Minibinder design against the Actinoplanes TadE-like domain-containing protein

The target is a TadE-like domain-containing protein from Actinoplanes.

Target sequence: MPVLLLIMFGIIDMGRMLQQFIQLTEAAREGARLGALNGSVTDVKTKISGIVGTSVTLTYTTATVCTAGSGIGTDSKIVVQRSYDPITPLIALVQVVGGQNMATITLSATGVMSCVG

Starting binder: RKILKKLLKIAIKRYKKSKKKAEKSDNKEVKKMAKQFDKNFKKMEKLAKKLIKLEAKKKNKKKIEEVEEAAIALLVEFIAAPIAFMKAQLNQ

Co-folded model of the target and the binder:
């Protein structure tokens, strides 16, 4: 009985993690598309936040947009990160057993789109 | 007991929906991540179904414990593989 419960918890959390990664990747791609059309960095961040949810804390390691001076071969590139917040304690326990650290799980996604020149 | 089986089936169905979406993506990184999530899922699903059958019989306690140990090991790997892949990507 308890092992089936643990399996259910693992599937729930891992399914949520995958879903959040897909969403973040789609958001990064849409942000890069806007940046490729000379959208501002602020517009890109607003777009991505709207897709993933305004309550989600986002960290941008790269937020490069195209400008009127950008030529062919230049890219808009967005690298955005968020944390995954587990519903169950299973992930934390697996991390402790496998590596002893309590490190947060960071989802990172990259969107790249060529400038339109 | 019966509620847990239903909830497990719902969890499996939702996970498979997300995995299928990721596999059909035109994004190479999404496909790579989906493969990490799927490494041990089928084996774990098979053992969960086996546990359900064995517990319904309530006969072979030693066999149930053997399947439980195997399922726990697969569950650990199911969780650990995608997390390790994500950590490796962050260090690049």
């Amino acid at each position: 009985m308890p092992v089936l419960l643990l399996i259910m918890f693992g599937i729930i959390d891992m399914g949520r993690m995958l879903q959040q990664f897909i969403q973040l990747t789609e958001a990064a791609r849409e942000g890069a598309r806007l940046g490729a059309l000379n959208g501002s960095v602020t517009d890109v961040k607003t777009k991505i936040s709207g897709i993933v949810g305004t309550s989600v804390t986002l960290t941008y390691t790269t937020a490069t947009v195209c400008t009127a001076g950008s030529g062919i071969g230049t890219d808009s590139k967005i690298v955005v990160q968020r944390s995954y917040d587990p519903i169950t304690p299973l992930i934390a326990l697996v991390q402790v057993v496998g590596g002893q650290n309590m490190a947060t799980i960071t989802l990172s996604a990259t969107g790249v789109m060529s400038c339109v020149g | 007991r019966k509620i847990l089986k239903k909830l497990l089936k719902i969890a499996i169905k939702r996970y498979k929906k997300s995995k299928k979406k990721a596999e059909k993506s035109d994004n190479k990184e999404v496909k790579k991540m989906a493969k990490q999530f799927d490494k041990n899922f089928k084996k774990m699903e098979k053992l969960a179904k086996k546990l359900i059958k064995l517990e319904a019989k309530k006969k072979n306690k030693k066999k149930i414990e053997e399947v439980e140990e195997a399922a726990i090991a697969l569950l650990v790997e199911f969780i650990a593989a995608p997390i390790a892949f994500m950590k490796a990507q962050l260090n690049q």

Every structure and every verdict on binding here comes from computation, with no experimental measurement behind it.

Step 1 makes Ser18→Gly in the binder's first helix and Glu55→Leu in its second, and the design underperforms the start by a wide margin in silico. Ser18 rests on target Leu18, which glycine only grazes, and leucine cannot keep Glu55's hydrogen bond to the backbone of target Met1. Either loss could matter. The start remains the incumbent, the best design so far.

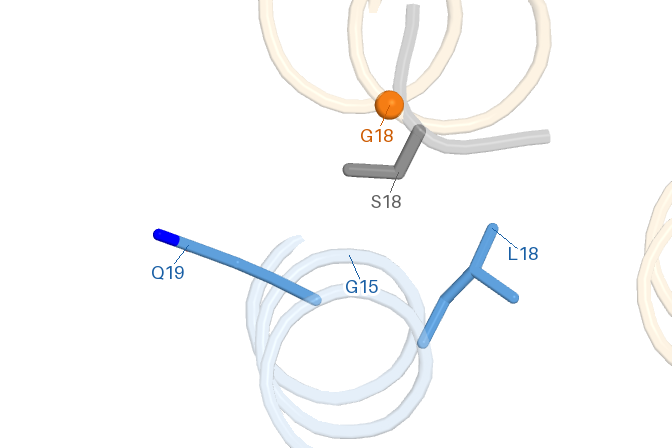
Ser18→Gly, with the old side chain gray, the new one orange, and target Gly15, Leu18 and Gln19 blue. Throughout, dashed lines are the polar contacts of just the one model drawn; the text follows the consensus of the predictions, so the two can differ.

Step 2 tries Ala48→Phe in the second helix and Ile79→Val in the third. The design is about as likely to bind as the incumbent, by the model, and is not kept. Phenylalanine trades target Ile7 for target Leu4, while the shorter valine loses target Leu90 but holds Met14, Ile91 and Val94. Both sites stay hydrophobic, which may explain the tolerance.

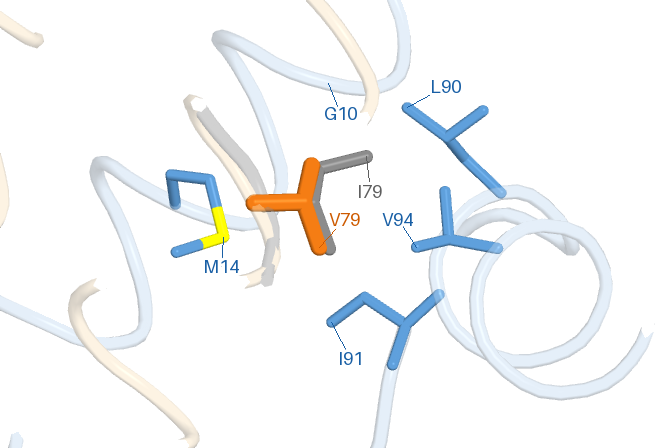
Ile79→Val with target Gly10, Met14, Leu90, Ile91 and Val94.

Step 3 combines Leu7→Ile, Ala48→Asp and Phe78→Leu, and badly underperforms in silico. The model cannot place this binder with confidence, so its new contacts are unknown. In the incumbent, Ala48 faces target Ile7, and burying a charge there is a plausible cost, though the other replacements may contribute.

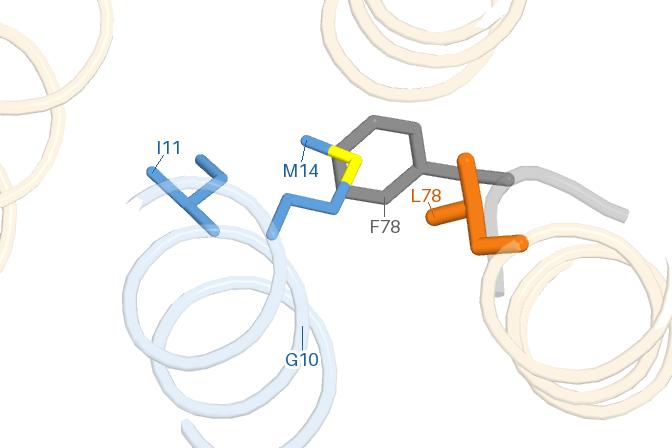
Phe78→Leu with target Gly10, Ile11 and Met14.

Step 4, Leu7→Gln with Glu68→Met, is far less likely to bind, by the model. The replaced positions keep their respective partners, target Met8 and Val3, although glutamine brings a polar amide to a greasy surface. Elsewhere, binder Ile52 leaves target Leu4 and binder Ile72 leaves Val3, suggesting looser packing at the target's N-terminal end.

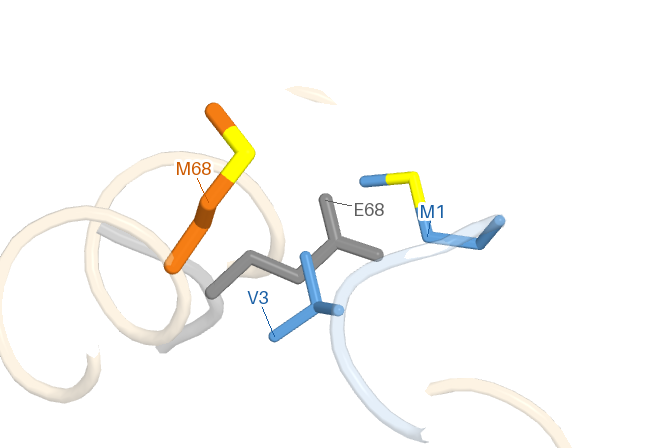
Glu68→Met with target Met1 and Val3.

Step 5 introduces Leu4→Tyr, Phe41→Met and Leu90→Tyr, and underperforms in silico. Binder Tyr4 keeps the leucine's partners, target Met1, Leu4, Leu5 and Met8, and binder Met41 adds target Met14 to Ile11. Binder Tyr90, however, finds no lasting substitute for target Thr106, and binder Leu8 and Ala48 lose their hold on target Met8 and Ile7.

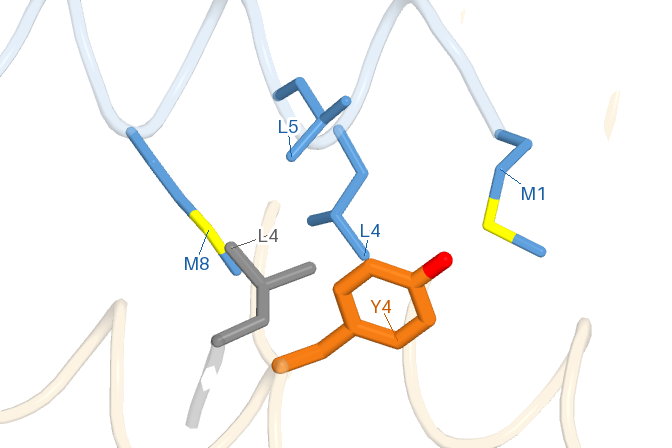
Leu4→Tyr with target Met1, Leu4, Leu5 and Met8.

Step 6 brings together Ser18→Gly, Asp26→Asn and Ile72→Val. By the model, binding becomes much less likely. Neutral asparagine gives up the binder loop's salt bridge to target Arg29, valine no longer rests on target Val3, and glycine again only skims target Leu18. Both designs with binder Gly18 fare poorly, but neither tests it alone.

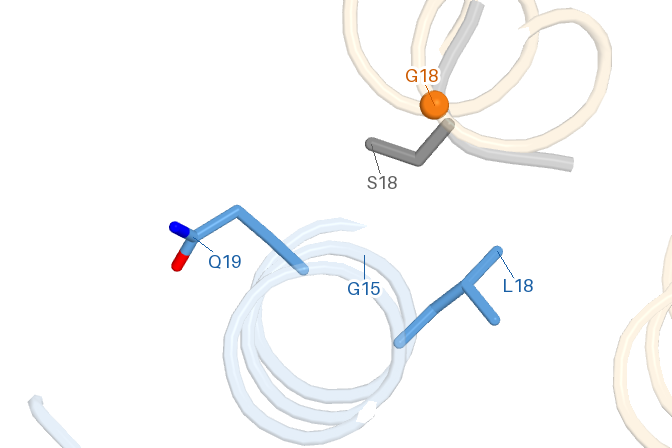
Ser18→Gly with target Gly15, Leu18 and Gln19.

In step 7, Phe41→Lys, Glu68→Ala and Leu90→Val yield a design that heavily underperforms in silico. Lysine moves from target Ile11 to Met14, probably carrying its charge into a hydrophobic part of the interface, and binder Met44 and Phe78 also lose Ile11. Alanine still meets target Val3, but valine drops the contact with target Thr106.

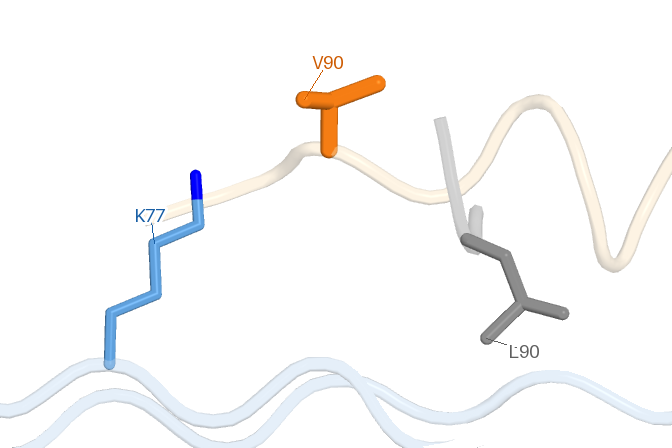
Leu90→Val with target Lys77, the old binder overlaid on the new pose.

Step 8 pairs Val76→Gln with Leu90→Val in the third helix, making binding less likely, by the model. Glutamine lies more fully against target Val94, but binder Val90 again loses target Thr106 and merely brushes Gln81. Leucine's length and shape may suit that target strand better. Binder Met44 also separates from target Ile7 and Ile11.

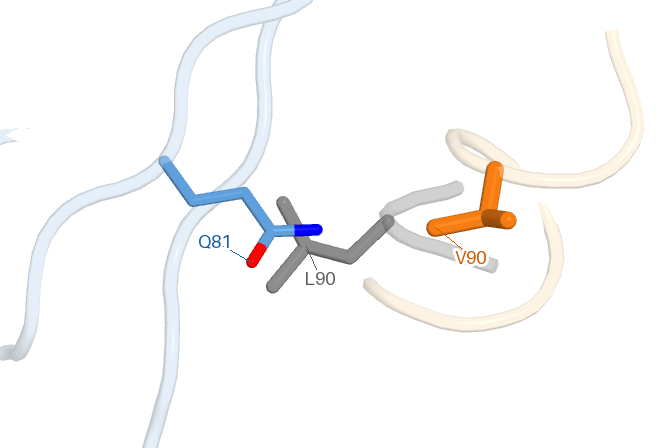
Leu90→Val with target Gln81, the old binder overlaid on the new pose.

Step 9 makes Ile12→Trp, Met86→Gln and Lys87→Leu, and the result underperforms sharply in silico. Tryptophan, like isoleucine, hardly reaches target Ile11, and leucine loses the lysine's faint touch on target Gln95. Binder Met86 lies against target Met17 and Leu107, whereas glutamine turns to the more polar Thr106 and Ser108. Abandoning that hydrophobic patch is a likely cost.

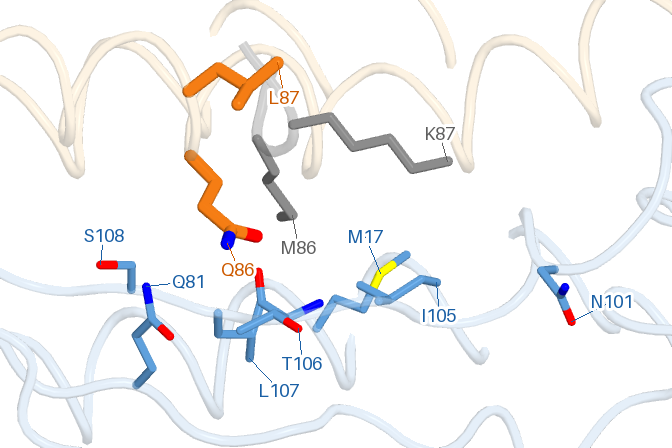
Met86→Gln and Lys87→Leu with target Met17, Gln81, Asn101 and Ile105 through Ser108.

Step 10, Asp26→Glu with Glu29→Met, performs on a par with the incumbent in silico and is not kept. Glutamate preserves the salt bridge to target Arg29, so either acid appears to serve. Methionine remains as marginal to target Phe21 as the glutamate it replaces.

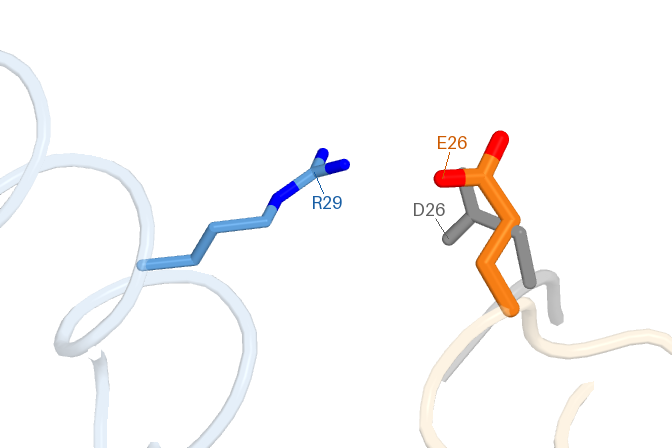
Asp26→Glu with target Arg29.

Step 11 applies Glu55→Ser and Leu75→Tyr, leaving the design less likely to bind, by the model. Serine loses the hydrogen bond to target Met1. Tyrosine keeps target Leu6, exchanges Ile7 for Gly10, Thr88 and Leu93, and hydrogen-bonds to Thr88. Meanwhile binder Tyr15, Met44 and Phe78 all leave target Ile11, so a local gain may come at the expense of the central fit.

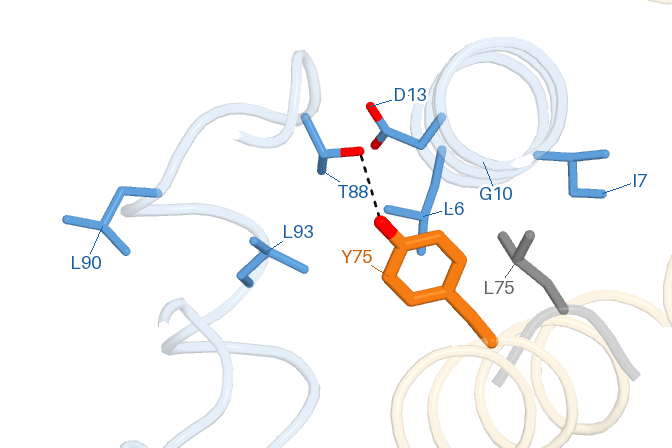
Leu75→Tyr with target Leu6, Ile7, Gly10, Asp13, Thr88, Leu90 and Leu93.

With Arg1→Tyr and Ile83→Leu, step 12 underperforms in silico. Tyrosine at the binder's N-terminus settles onto target Met1, which arginine only skims. Leucine in the third helix keeps target Met17 and Ile105 and adds Ile91 and Gln95. These broader contacts do not explain the decline.

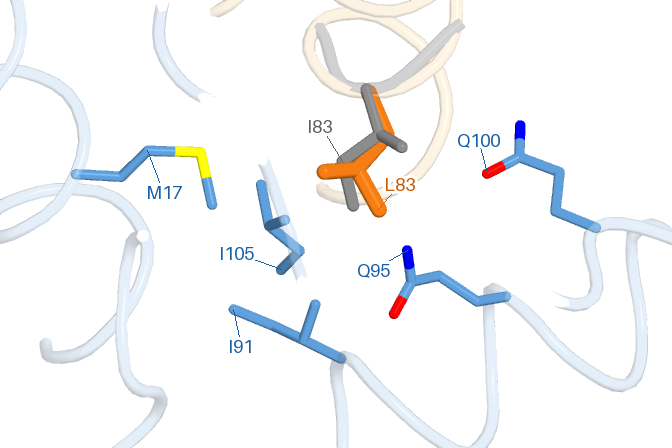
Ile83→Leu with target Met17, Ile91, Gln95, Gln100 and Ile105.

Step 13 tests Leu8→Phe, Lys21→Ala and Phe78→Leu, and the model finds it less likely to bind. Binder Phe8 spreads from target Met8 onto Leu4, Ile7 and Ile11, while binder Leu4 loses target Leu5 and Met8. Alanine forfeits the lysine's salt bridge to target Glu26 and most of its contact with Ile22. Binder Leu78 keeps target Met14 but misses Ile11. Together these losses may outweigh the ring's added reach.

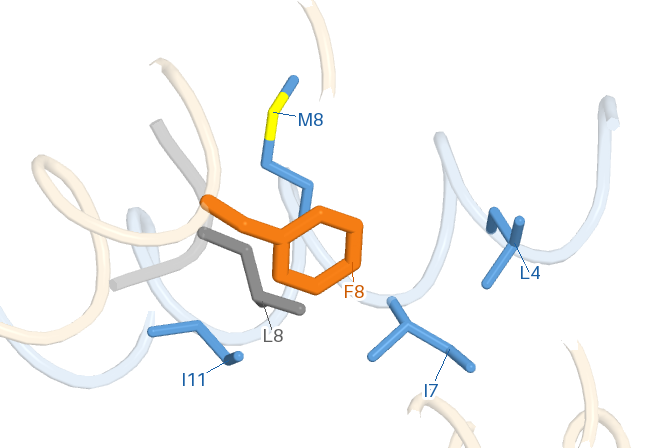
Leu8→Phe with target Leu4, Ile7, Met8 and Ile11.

Step 14, with Leu7→Ala, Phe41→Met and Ala80→Lys, underperforms the incumbent in silico. Alanine mostly withdraws from target Met8, methionine retains target Ile11, and lysine gains a hydrogen bond to target Gln100. Binder Tyr15 and Phe78 both lose Ile11, for which a new polar contact may be poor compensation.

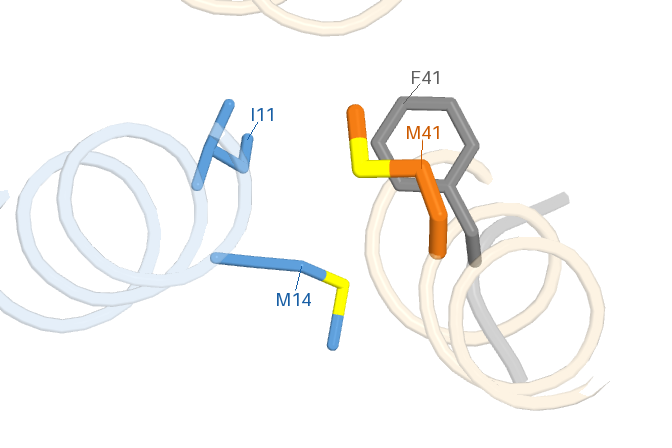
Phe41→Met with target Ile11 and Met14.

Step 15 makes Ala11→Ile and Ala22→Met in the first helix, and binding is far less likely, by the model. No reliable placement of the binder emerges. In the incumbent these alanines sit against target Ile11 and Ile22, respectively, so a larger side chain at one or both probably crowds the helices apart.

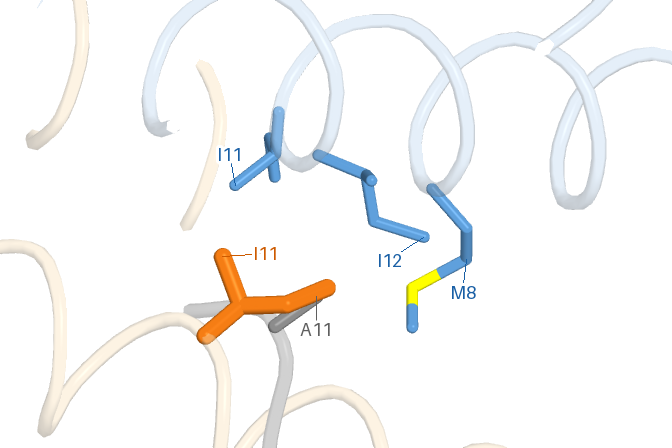
Ala11→Ile with target Met8, Ile11 and Ile12.

Step 16 joins Leu4→Phe to Tyr15→Gln and underperforms by a large margin in silico. Phenylalanine keeps all the leucine's partners, but glutamine fails to hold target Ile11 as the tyrosine does. Binder Phe78, Pro82 and Met86 also lose target Ile11, Met14 and Met17, respectively. The ring of binder Tyr15 may help seat the whole interface, though its removal is not isolated.

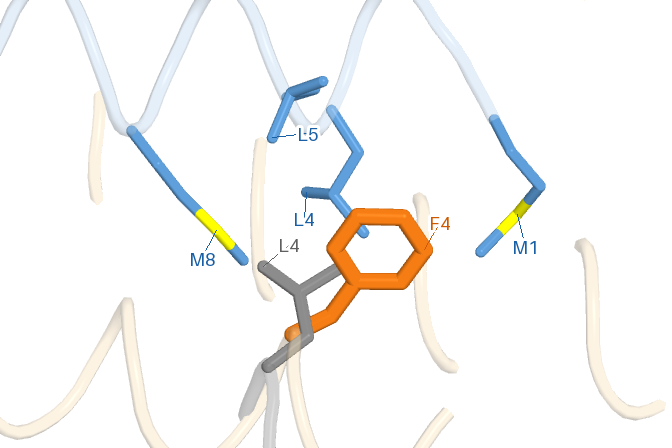
Leu4→Phe with target Met1, Leu4, Leu5 and Met8.

Step 17 makes Leu7→Gly and Met44→Leu. The design outperforms the incumbent in silico, and both replacements are carried forward. Glycine nearly gives up target Met8, and leucine keeps target Ile7 but not Ile11. Elsewhere, binder Tyr15 gains target Met14 and Gly15, and binder Ala22 gains target Leu18. The helices may seat better, but similar gains appear in poorer designs, so the contacts leave the improvement unexplained.

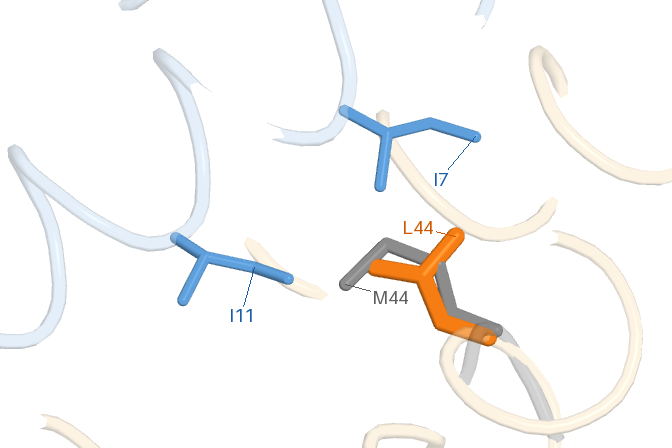
Met44→Leu with target Ile7 and Ile11.

Step 18 adds Leu4→Arg, Asn27→Ser and Val76→Ile. By the model it is more likely to bind than the step 17 design, and it becomes the incumbent. Arginine exchanges target Leu4, Leu5 and Met8 for Met1, perhaps leaving its charge exposed at the interface's edge. Serine in the loop rests against target Arg29, where asparagine only brushes target Thr25, and isoleucine keeps target Val94 with a larger hydrophobic side chain. Binder Leu44 now reaches target Ile11, while the previous step's gains at binder Tyr15 and Ala22 disappear. No replacement can be credited alone.

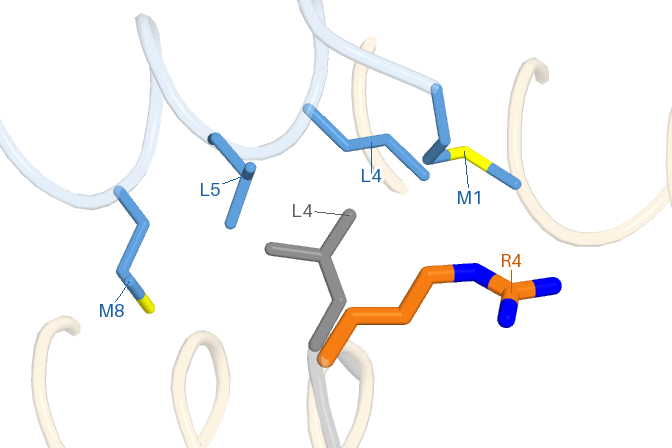
Leu4→Arg with target Met1, Leu4, Leu5 and Met8.

The step 18 design is the overall best, carrying Leu4→Arg, Leu7→Gly, Asn27→Ser, Met44→Leu and Val76→Ile. It far outperforms the start in silico, and its interface is predicted with confidence.

Final binder: RKIRKKGLKIAIKRYKKSKKKAEKSDSKEVKKMAKQFDKNFKKLEKLAKKLIKLEAKKKNKKKIEEVEEAAIALLIEFIAAPIAFMKAQLNQ

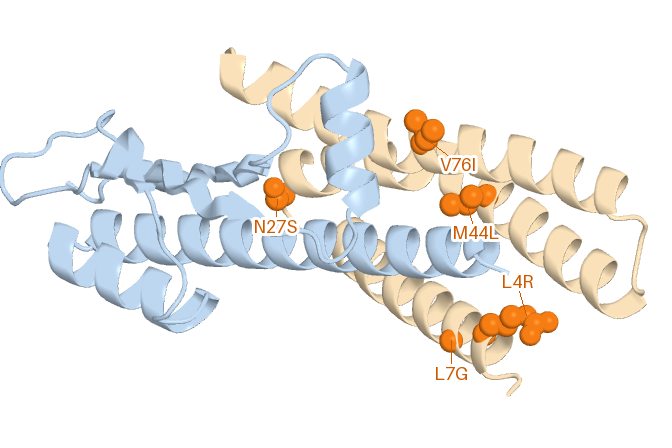
The final complex, with the target pale blue, the binder pale orange and the side chains that differ from the start as orange spheres.

The predictions favor a binder that covers the target's long N-terminal helix with hydrophobic side chains, especially around target Ile7, Ile11, Met14 and Met17. Binder Tyr15, Phe37, Phe41 and Phe78 supply aromatic rings there, alongside Leu44 and small alanines at binder positions 11 and 22. Along the binder's third helix, Leu75, Ile76 and Ile79 cover target Leu90, Ile91 and Val94 between them, while binder Met86 and Leu90 reach the target strand at Leu107 and Thr106.

Charge seems to belong at the margins, where binder Lys21 pairs with target Glu26 and binder Glu55 and Arg4 meet target Met1. Binder position 7 need not grip target Met8, and the loop can meet target Arg29 through an acid at position 26 or through Ser27.

Because replacements come in groups, the warnings are inferences. The predictions argue against charges at binder positions 41 and 48, polar residues at 15 and 86, glycine at 18, enlarging 11 and 22 together, and added bulk that gains local contacts while other residues lose their hold on target Ile11.